# A nanobody against a Pontibacterium PilZ domain-containing protein

The starting nanobody sat against a largely helical face of its target, a PilZ domain-containing protein from Pontibacterium, possibly represented here by a single domain.

Target sequence: MSSLQVYIRHPEEIPIELEQLSRPLPTSHSTQGLGLICHSHNMIIEGSAVELRVPFVEPSITVSGIVNWCRNTGPGFELGIDFDNPDATMRMRMLEQLCQIHQYRLDMREEQGRTLSPDDAAMEWIQRYAALFPNDGV

Starting nanobody, numbered sequentially along the chain: QVQLVESGGGLVQSGDSLRLSCTASGRTFFLLFMGWYRQAPGKRRELVADISLGGSTNYADSVKGRFTISRDNTKDTVYLQMNSLKPEDTAVYYCNAIDLLDGTQYWGKGTQVTVSS

The predicted pose of the binder on its target:
């Protein structure tokens, strides 16, 4: 029985920061949970522990994960990041839903000239798109 | 402010099913990232399941395939359907809510679930 790793793709227009952690790798690493794809200017060795944050999105959420793969894309690197416990996965899903709402708010201003409050942007995004947001791969 | 009230706990036998409910009072239910945690005596509180604003779910490995989290936004209620209960599931179960836009976290008072062999 095989299962495909499911990923959320971090929006390229919203900067994400990754900091390598000095702590050892977890001994039980699963690739069957929900992961995150994002970009980095620097190569990060596969198996490295990282801390993620998105400084331009509030509230501030940090989450720790493990780099599962790193691919050279020419201008930089694309990373697949796994999360090794349910709390980390939950925090990542919260962070990325905030990023989706933020991106939606920017898109509405740029594409339609609509300035939405954070609450209004969240309500519209939930009604239109939230059900399409990836689940944990169960 | 959000208040969370759990119900549905009790004493059951191994293999039984039980359904927990958590009703939120407040005007922002649809913005809440909802979850269930549990704490057994002498152990740390652990995440059991969570459900996002749009209905996507996440489970602890120990409960996958046996427990199902769901939400009903018309009743401001989140549910945890617990099937094939084991003595290891004995714990106080807590409802948790996080307001996504301001980060505020809310906890219920908990409901006891006891599974006898």
């Amino acid at each position: 029985m095989s299962s495909l790793q499911v990923y959320i793709r971090h929006p390229e227009e919203i900067p994400i920061e990754l900091e390598q952690l000095s702590r050892p790798l977890p001994t039980s690493h699963s690739t069957q949970g929900l992961g995150l794809i994002c970009h980095s200017h620097n190569m990060i060795i596969e198996g490295s522990a990282v801390e993620l944050r998105v400084p331009f999105v509030e509230p501030s959420i940090t989450v720790s994960g493990i780099v599962n793969w790193c691919r050279n894309t020419g201008p930089g690197f694309e990373l697949g990041i796994d999360f090794d416990n349910p709390d980390a996965t939950m925090r990542m899903r919260m962070l990325e839903q905030l990023c989706q709402i933020h991106q939606y708010r920017l898109d509405m201003r740029e594409e339609q000239g609509r300035t939405l409050s954070p609450d209004d942007a969240a309500m519209e995004w939930i009604q239109r798109y939230a059900a399409l947001f990836p689940n944990d791969g169960v | 402010q959000v208040q969370l009230v759990e119900s549905g706990g009790g004493l059951v036998q191994s293999g039984d099913s039980l359904r927990l409910s958590c009703t939120a009072s407040g005007r922002t239910f649809f913005l809440l990232f909802m979850g269930w945690y549990r704490q057994a005596p002498g152990k740390r509180r652990e995440l059991v399941a969570d459900i996002s604003l749009g209905g996507s779910t996440n489970y602890a490995d120990s409960v996958k395939g046996r427990f199902t989290i769901s939400r009903d936004n018309t009743k401001d209620t989140v549910y945890l359907q617990m099937n094939s209960l084991k003595p290891e599931d004995t714990a106080v179960y807590y409802c948790n809510a996080i307001d996504l836009l301001d980060g505020t976290q809310y906890w219920g008072k908990g409901t006891q679930v006891t599974v006898s062999s």

The binder's F33, L47, I98 and L100 covered a nonpolar strip formed by target M90, M94 and L98. Binder F30, L53 and L101 reached target M123, I126 and A122, while CDR2 supplied polar contacts around target R93.

All structures and outcomes here were computed, and no affinity was measured. At each step, a script made replacements in the best design so far, the parent sequence.

## Step 1: L53F

Binder L53, in CDR2, rested against target I126. Phenylalanine here made a much poorer predicted binder, with no reliable placement on the target, and was dropped. Both side chains are hydrophobic, so the rigid ring was probably the wrong size or shape.

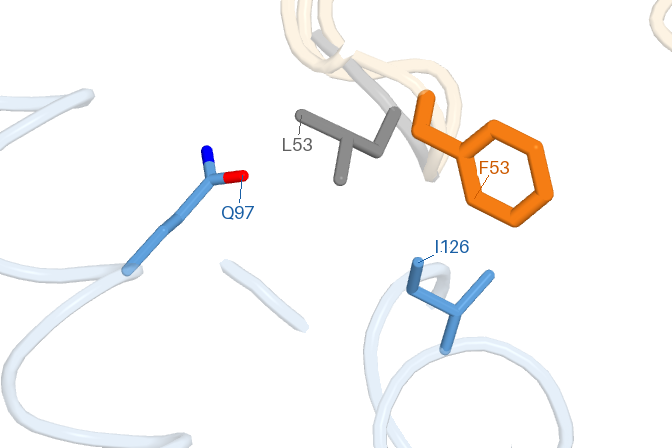
L53F overlaid on the parent's pose, with the old side chain gray, the new one orange, and target Q97 and I126 blue. Dashes in these pictures mark polar contacts in a single prediction; a bond that most other predictions lack is treated as absent in the text.

## Step 2: G54A/Y59L/L101Y/G103P

Binder L101, in CDR3, packed against target D119 and A122. The other three only grazed the target: G54 at A130 and A131, Y59 at P86 and D136, and G103 at P59.

The modelled interface deteriorated, and the parent stayed. Binder Y101 now met target L98 and P118, A54 met target W125, and P103 met target P59. But the pose shifted, and binder L47 and D50 lost target M90, which the new packing apparently could not offset.

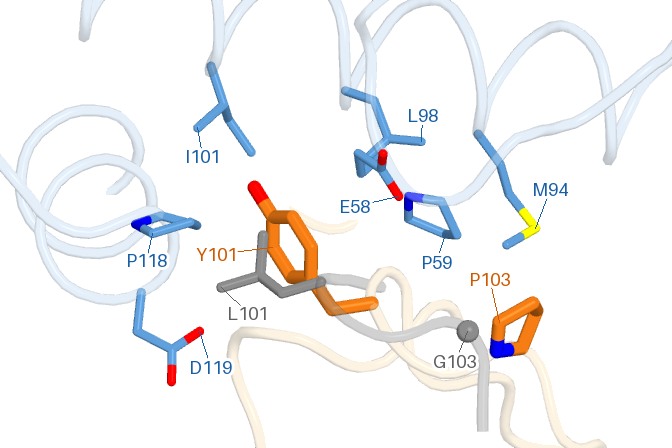
L101Y/G103P near target P59, L98, P118 and D119.

## Step 3: I98S

In CDR3, binder I98 lay against target M94. Serine alone was predicted to weaken binding sharply, leaving the pose uncertain, so isoleucine remained. A small polar group probably covered the methionine too poorly.

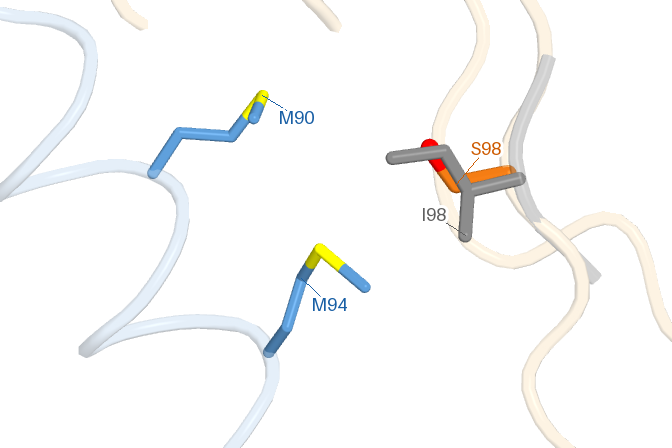
I98S overlaid beside target M90 and M94.

## Step 4: F33L/S52G/S56N/N58G

Binder F33, in CDR1, covered target M90, R93 and M94. In CDR2, S52 brushed target R93 and Q97, S56 hydrogen-bonded to target R93, and N58 bonded to the target's P86 backbone.

This was a far poorer predicted binder, without a dependable pose, and was discarded. Losing the ring and the asparagine's amide may both have mattered.

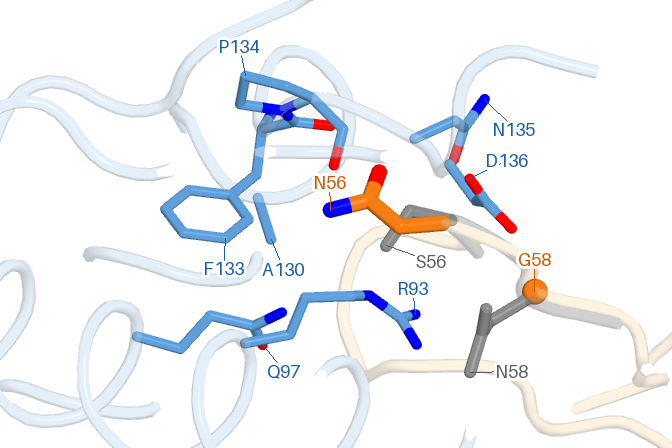
S56N/N58G overlaid near target R93, Q97 and N135.

## Step 5: L31M/D50L/L100A/L101K

Binder D50, in CDR2, formed a salt bridge with target R93 and touched M90. Binder L100 covered target M94 and L98, while L101 and, faintly, L31 met target A122.

Predicted binding fell steeply, no clear pose emerged, and the parent stood. Removing an acid and trimming the nonpolar CDR3 surface were both plausible causes.

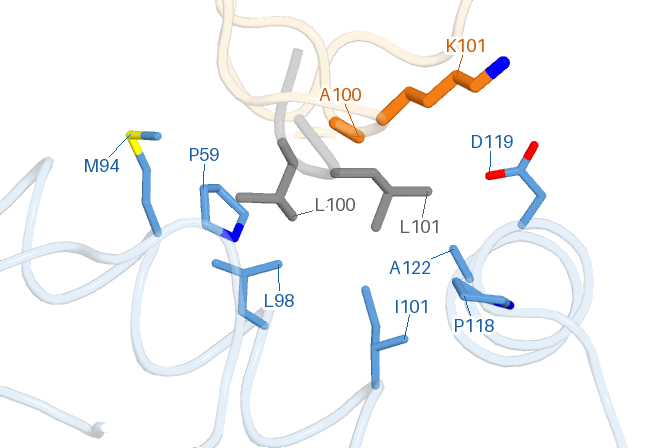
L100A/L101K overlaid near target M94, L98 and D119.

## Step 6: F29E/F33Y/L53F/S56R

Binder F29 had no lasting target contact; F33 and S56 met target R93, and L53 met target I126. The modelled interface deteriorated badly, with no trustworthy pose, and the set was dropped. L53F had done as much alone, so little could be learned about its companions.

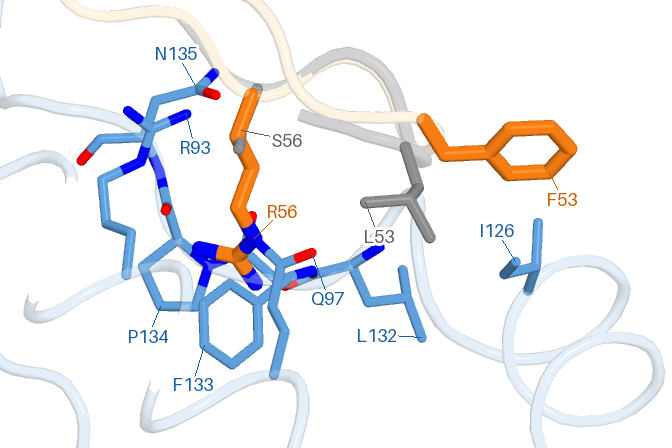
L53F/S56R overlaid near target R93, I126 and N135.

## Step 7: G54R/N58K/L101I/G103N

Binder N58 contacted target P86 and T89, L101 contacted target D119 and A122, and both glycines sat at the fringe. The result, a much poorer predicted binder of uncertain orientation, was set aside. New positive charges in CDR2, near target R93, may have contributed.

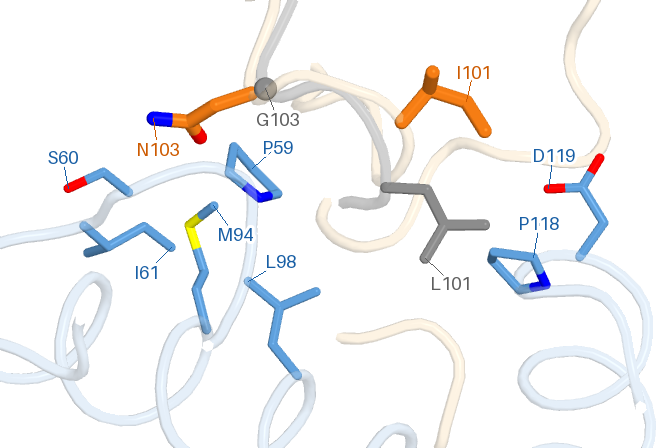
L101I/G103N overlaid near target P59, L98 and D119.

## Step 8: D50E

Binder D50 paired with target R93 beside M90, and glutamate kept the charge while adding a methylene. That was predicted to weaken binding greatly, and no pose was convincing. Aspartate stayed: charge alone was evidently insufficient, perhaps because space was tight.

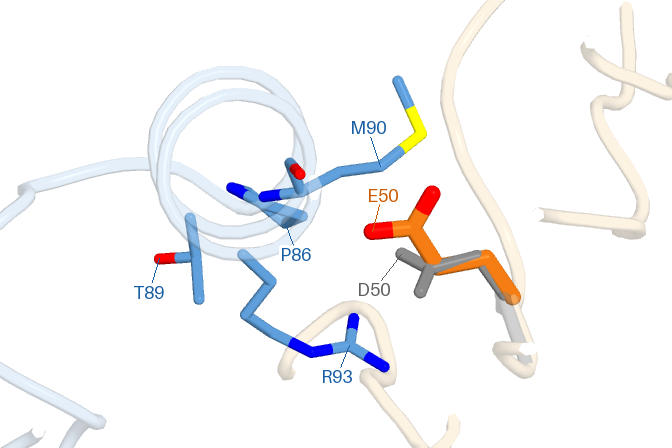
D50E overlaid near target M90 and R93.

## Step 9: F30L/F33G/L53E/N58Q

Binder F30, in CDR1, touched target M123, F33 covered the M90–M94 patch, L53 met target I126, and N58 bonded to target P86. The modelled interface deteriorated severely, giving no firm pose, and the parent remained. Deleting the ring at 33 and placing an acid against isoleucine were the likelier problems, though neither was isolated.

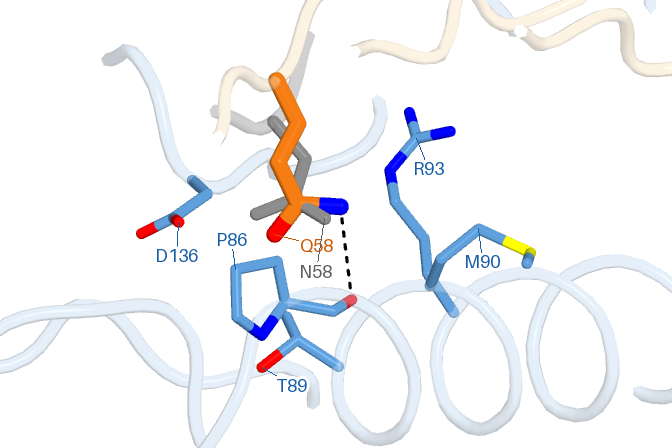
N58Q near target P86, T89 and R93.

## Step 10: F30Y/S52H/G54I/S56Y

Binder F30 met target M123, S56 met target R93 and N135, and S52 and G54 made only glancing contacts. This far poorer predicted binder could not be placed reliably and went no further. Three bulky additions to CDR2 may have crowded the loop.

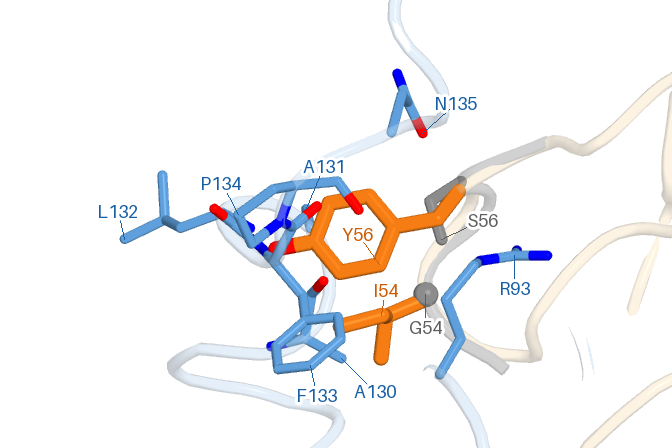
G54I/S56Y overlaid near target R93, A130 and F133.

## Step 11: F33S/L53A/L100H/D102T

Binder F33 and L100 shared target M94, L53 touched target I126, and D102 skimmed target P59. The replacements were predicted to weaken binding drastically, with the pose unresolved, and none was kept. Together they probably removed too much hydrophobic surface.

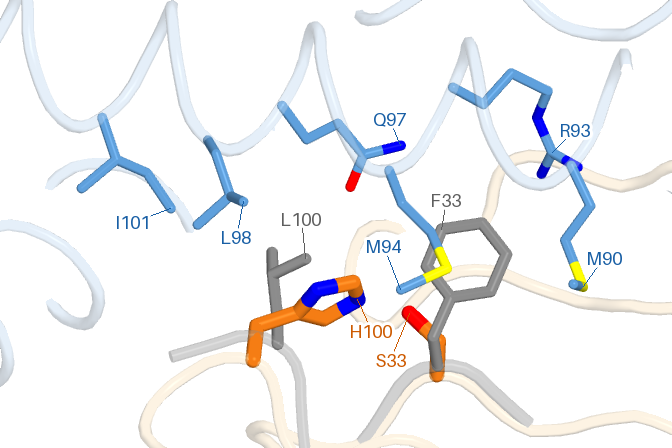
F33S/L100H overlaid near target M90, M94 and L98.

## Step 12: D50V

Valine replaced binder D50, the partner of target M90 and R93, with a nonpolar group of similar size. The modelled interface deteriorated sharply and lacked a credible pose, so aspartate stayed. Taken with D50E, this suggested that the site favored a side chain both short and acidic.

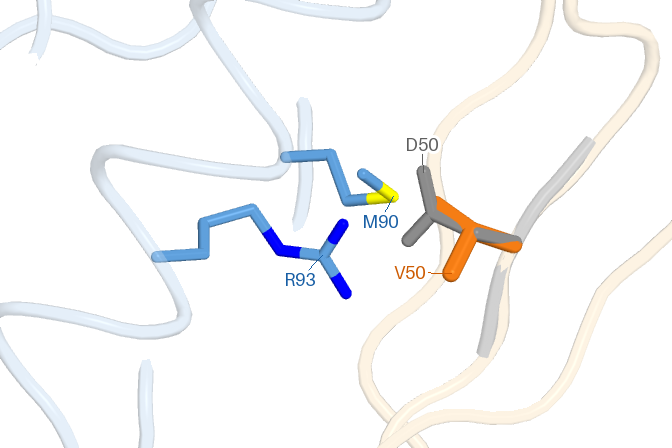
D50V overlaid beside target M90 and R93.

## Step 13: F33Y/L53N/G54A/L100I

Binder F33 and L100 lay on the methionine strip, L53 lay on target I126, and G54 grazed target A130. The variant was a much poorer predicted binder, with no settled pose, and was dropped. Added polarity at 33 and 53, or altered branching at 100, could have disturbed packing.

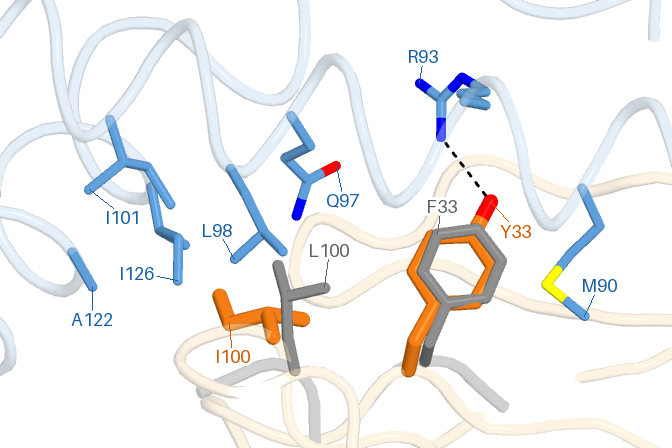
F33Y/L100I near target M90, R93 and L98.

## Step 14: S56Q

Binder S56 hydrogen-bonded to target R93 and touched N135. With glutamine, the modelled interface improved, and this became the parent sequence.

Binder Q56 packed against target R93, F133 and N135, and hydrogen-bonded to target Q97 and the backbones of A130 and F133. Binder S52 and F33 also engaged target Q97. The long, neutral amide probably reached partners that serine could not, outweighing the loss of the D50 salt bridge to target R93.

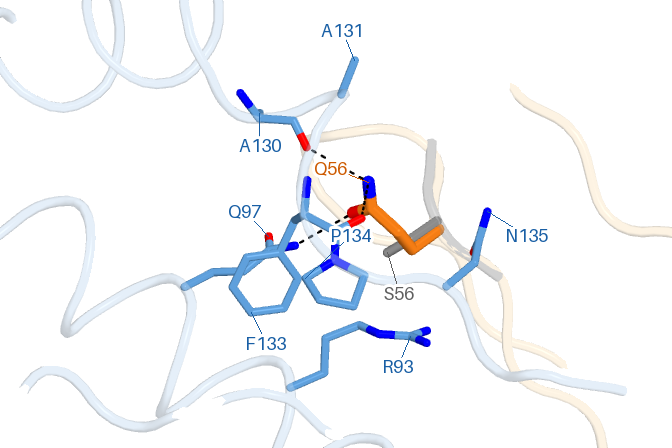
S56Q near target R93, Q97, A130 and F133.

## Step 15: F30L/F33W/Q56S/I98F

In this parent, binder F30 touched target M123 and I126, F33 covered target R93, M94 and Q97, and I98 met target M94. Binder Q56, which reverted to serine, held the hydrogen bonds just described.

The combination was a better predicted binder and was carried forward. Binder L30 and W33 kept their predecessors' partners, F98 added target I61, and L31 gained target D119 and M123. Binder S56 again bonded to target R93, and the D50 salt bridge returned. Larger rings may have covered target M94 more fully, but no single replacement could be credited.

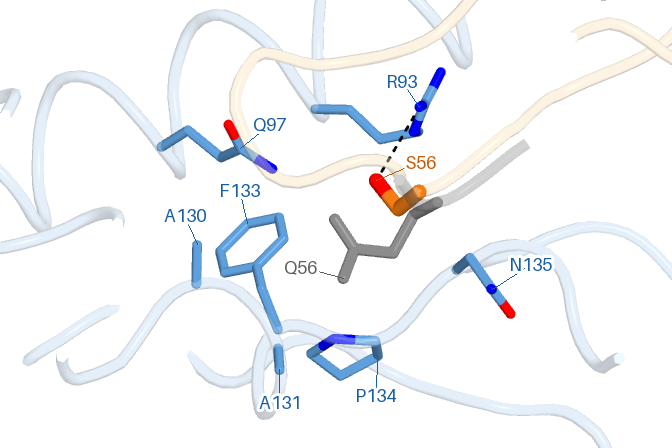
Q56S near target R93, Q97 and F133.

## Step 16: L30V

Binder L30 rested on target M123 and I126. Valine left predicted binding essentially unchanged, and leucine was retained. The smaller side chain touched the same residues, suggesting some latitude in size.

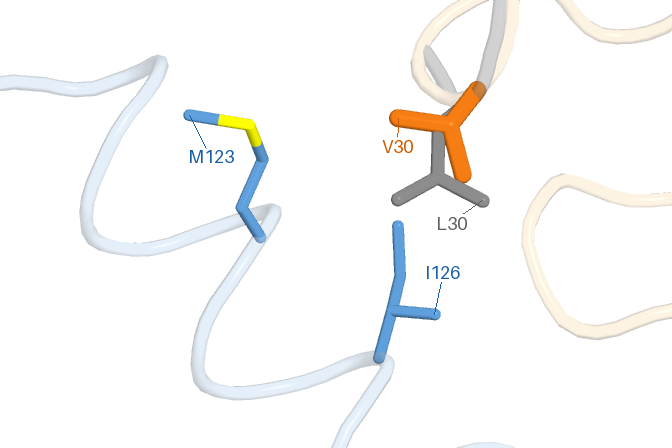
L30V beside target M123 and I126.

## Step 17: W33Y/L53F/F98K/D102G

Binder W33 and F98 shared target M94, L53 met target I126, and D102 brushed target P59. The modelled interface deteriorated greatly, no pose was secure, and the parent stood. L53F was again a suspect, as was a charged lysine facing target I61 and M94.

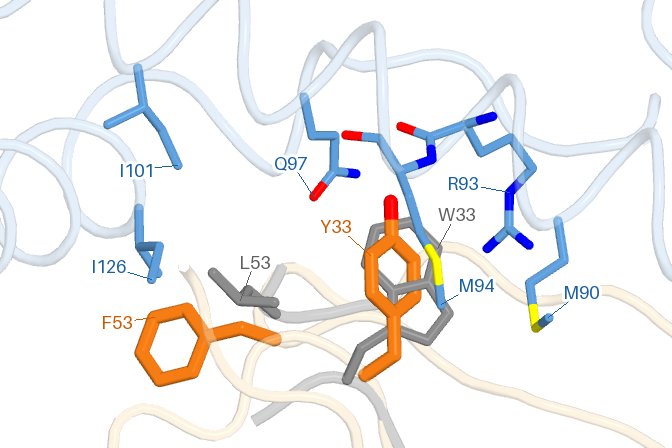
W33Y/L53F overlaid near target R93, M94 and I126.

## What the predictions favored

The best design came from step 15 and differed from the start by F30L/F33W/I98F. It was a far better predicted binder, with a confidently modelled interface.

Final sequence: QVQLVESGGGLVQSGDSLRLSCTASGRTFLLLWMGWYRQAPGKRRELVADISLGGSTNYADSVKGRFTISRDNTKDTVYLQMNSLKPEDTAVYYCNAFDLLDGTQYWGKGTQVTVSS

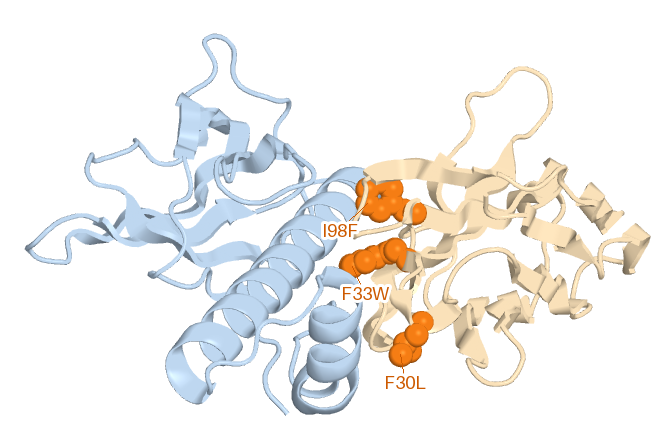
The final complex, target pale blue and binder pale orange, with side chains changed from the start as orange spheres.

The predictions favored hydrophobic cover over target M90, M94 and L98, supplied by binder L47, W33, F98 and L100. Leucines at binder 31, 53 and 101 covered the neighboring helical surface around target A122, M123 and I126, while position 30 accepted leucine or valine.

Around target R93, they favored aspartate at binder 50, although its salt bridge was not present in every improved design. Position 56 suited serine or glutamine, with glutamine ahead in the only direct comparison. Binder N58 kept its bond to the target's P86 backbone.

The clearest things to avoid were L53F, I98S, D50E and D50V, each predicted to weaken binding greatly on its own. Small residues at binder 33 and bulky additions across CDR2 also looked unfavorable, but were tested only in combinations.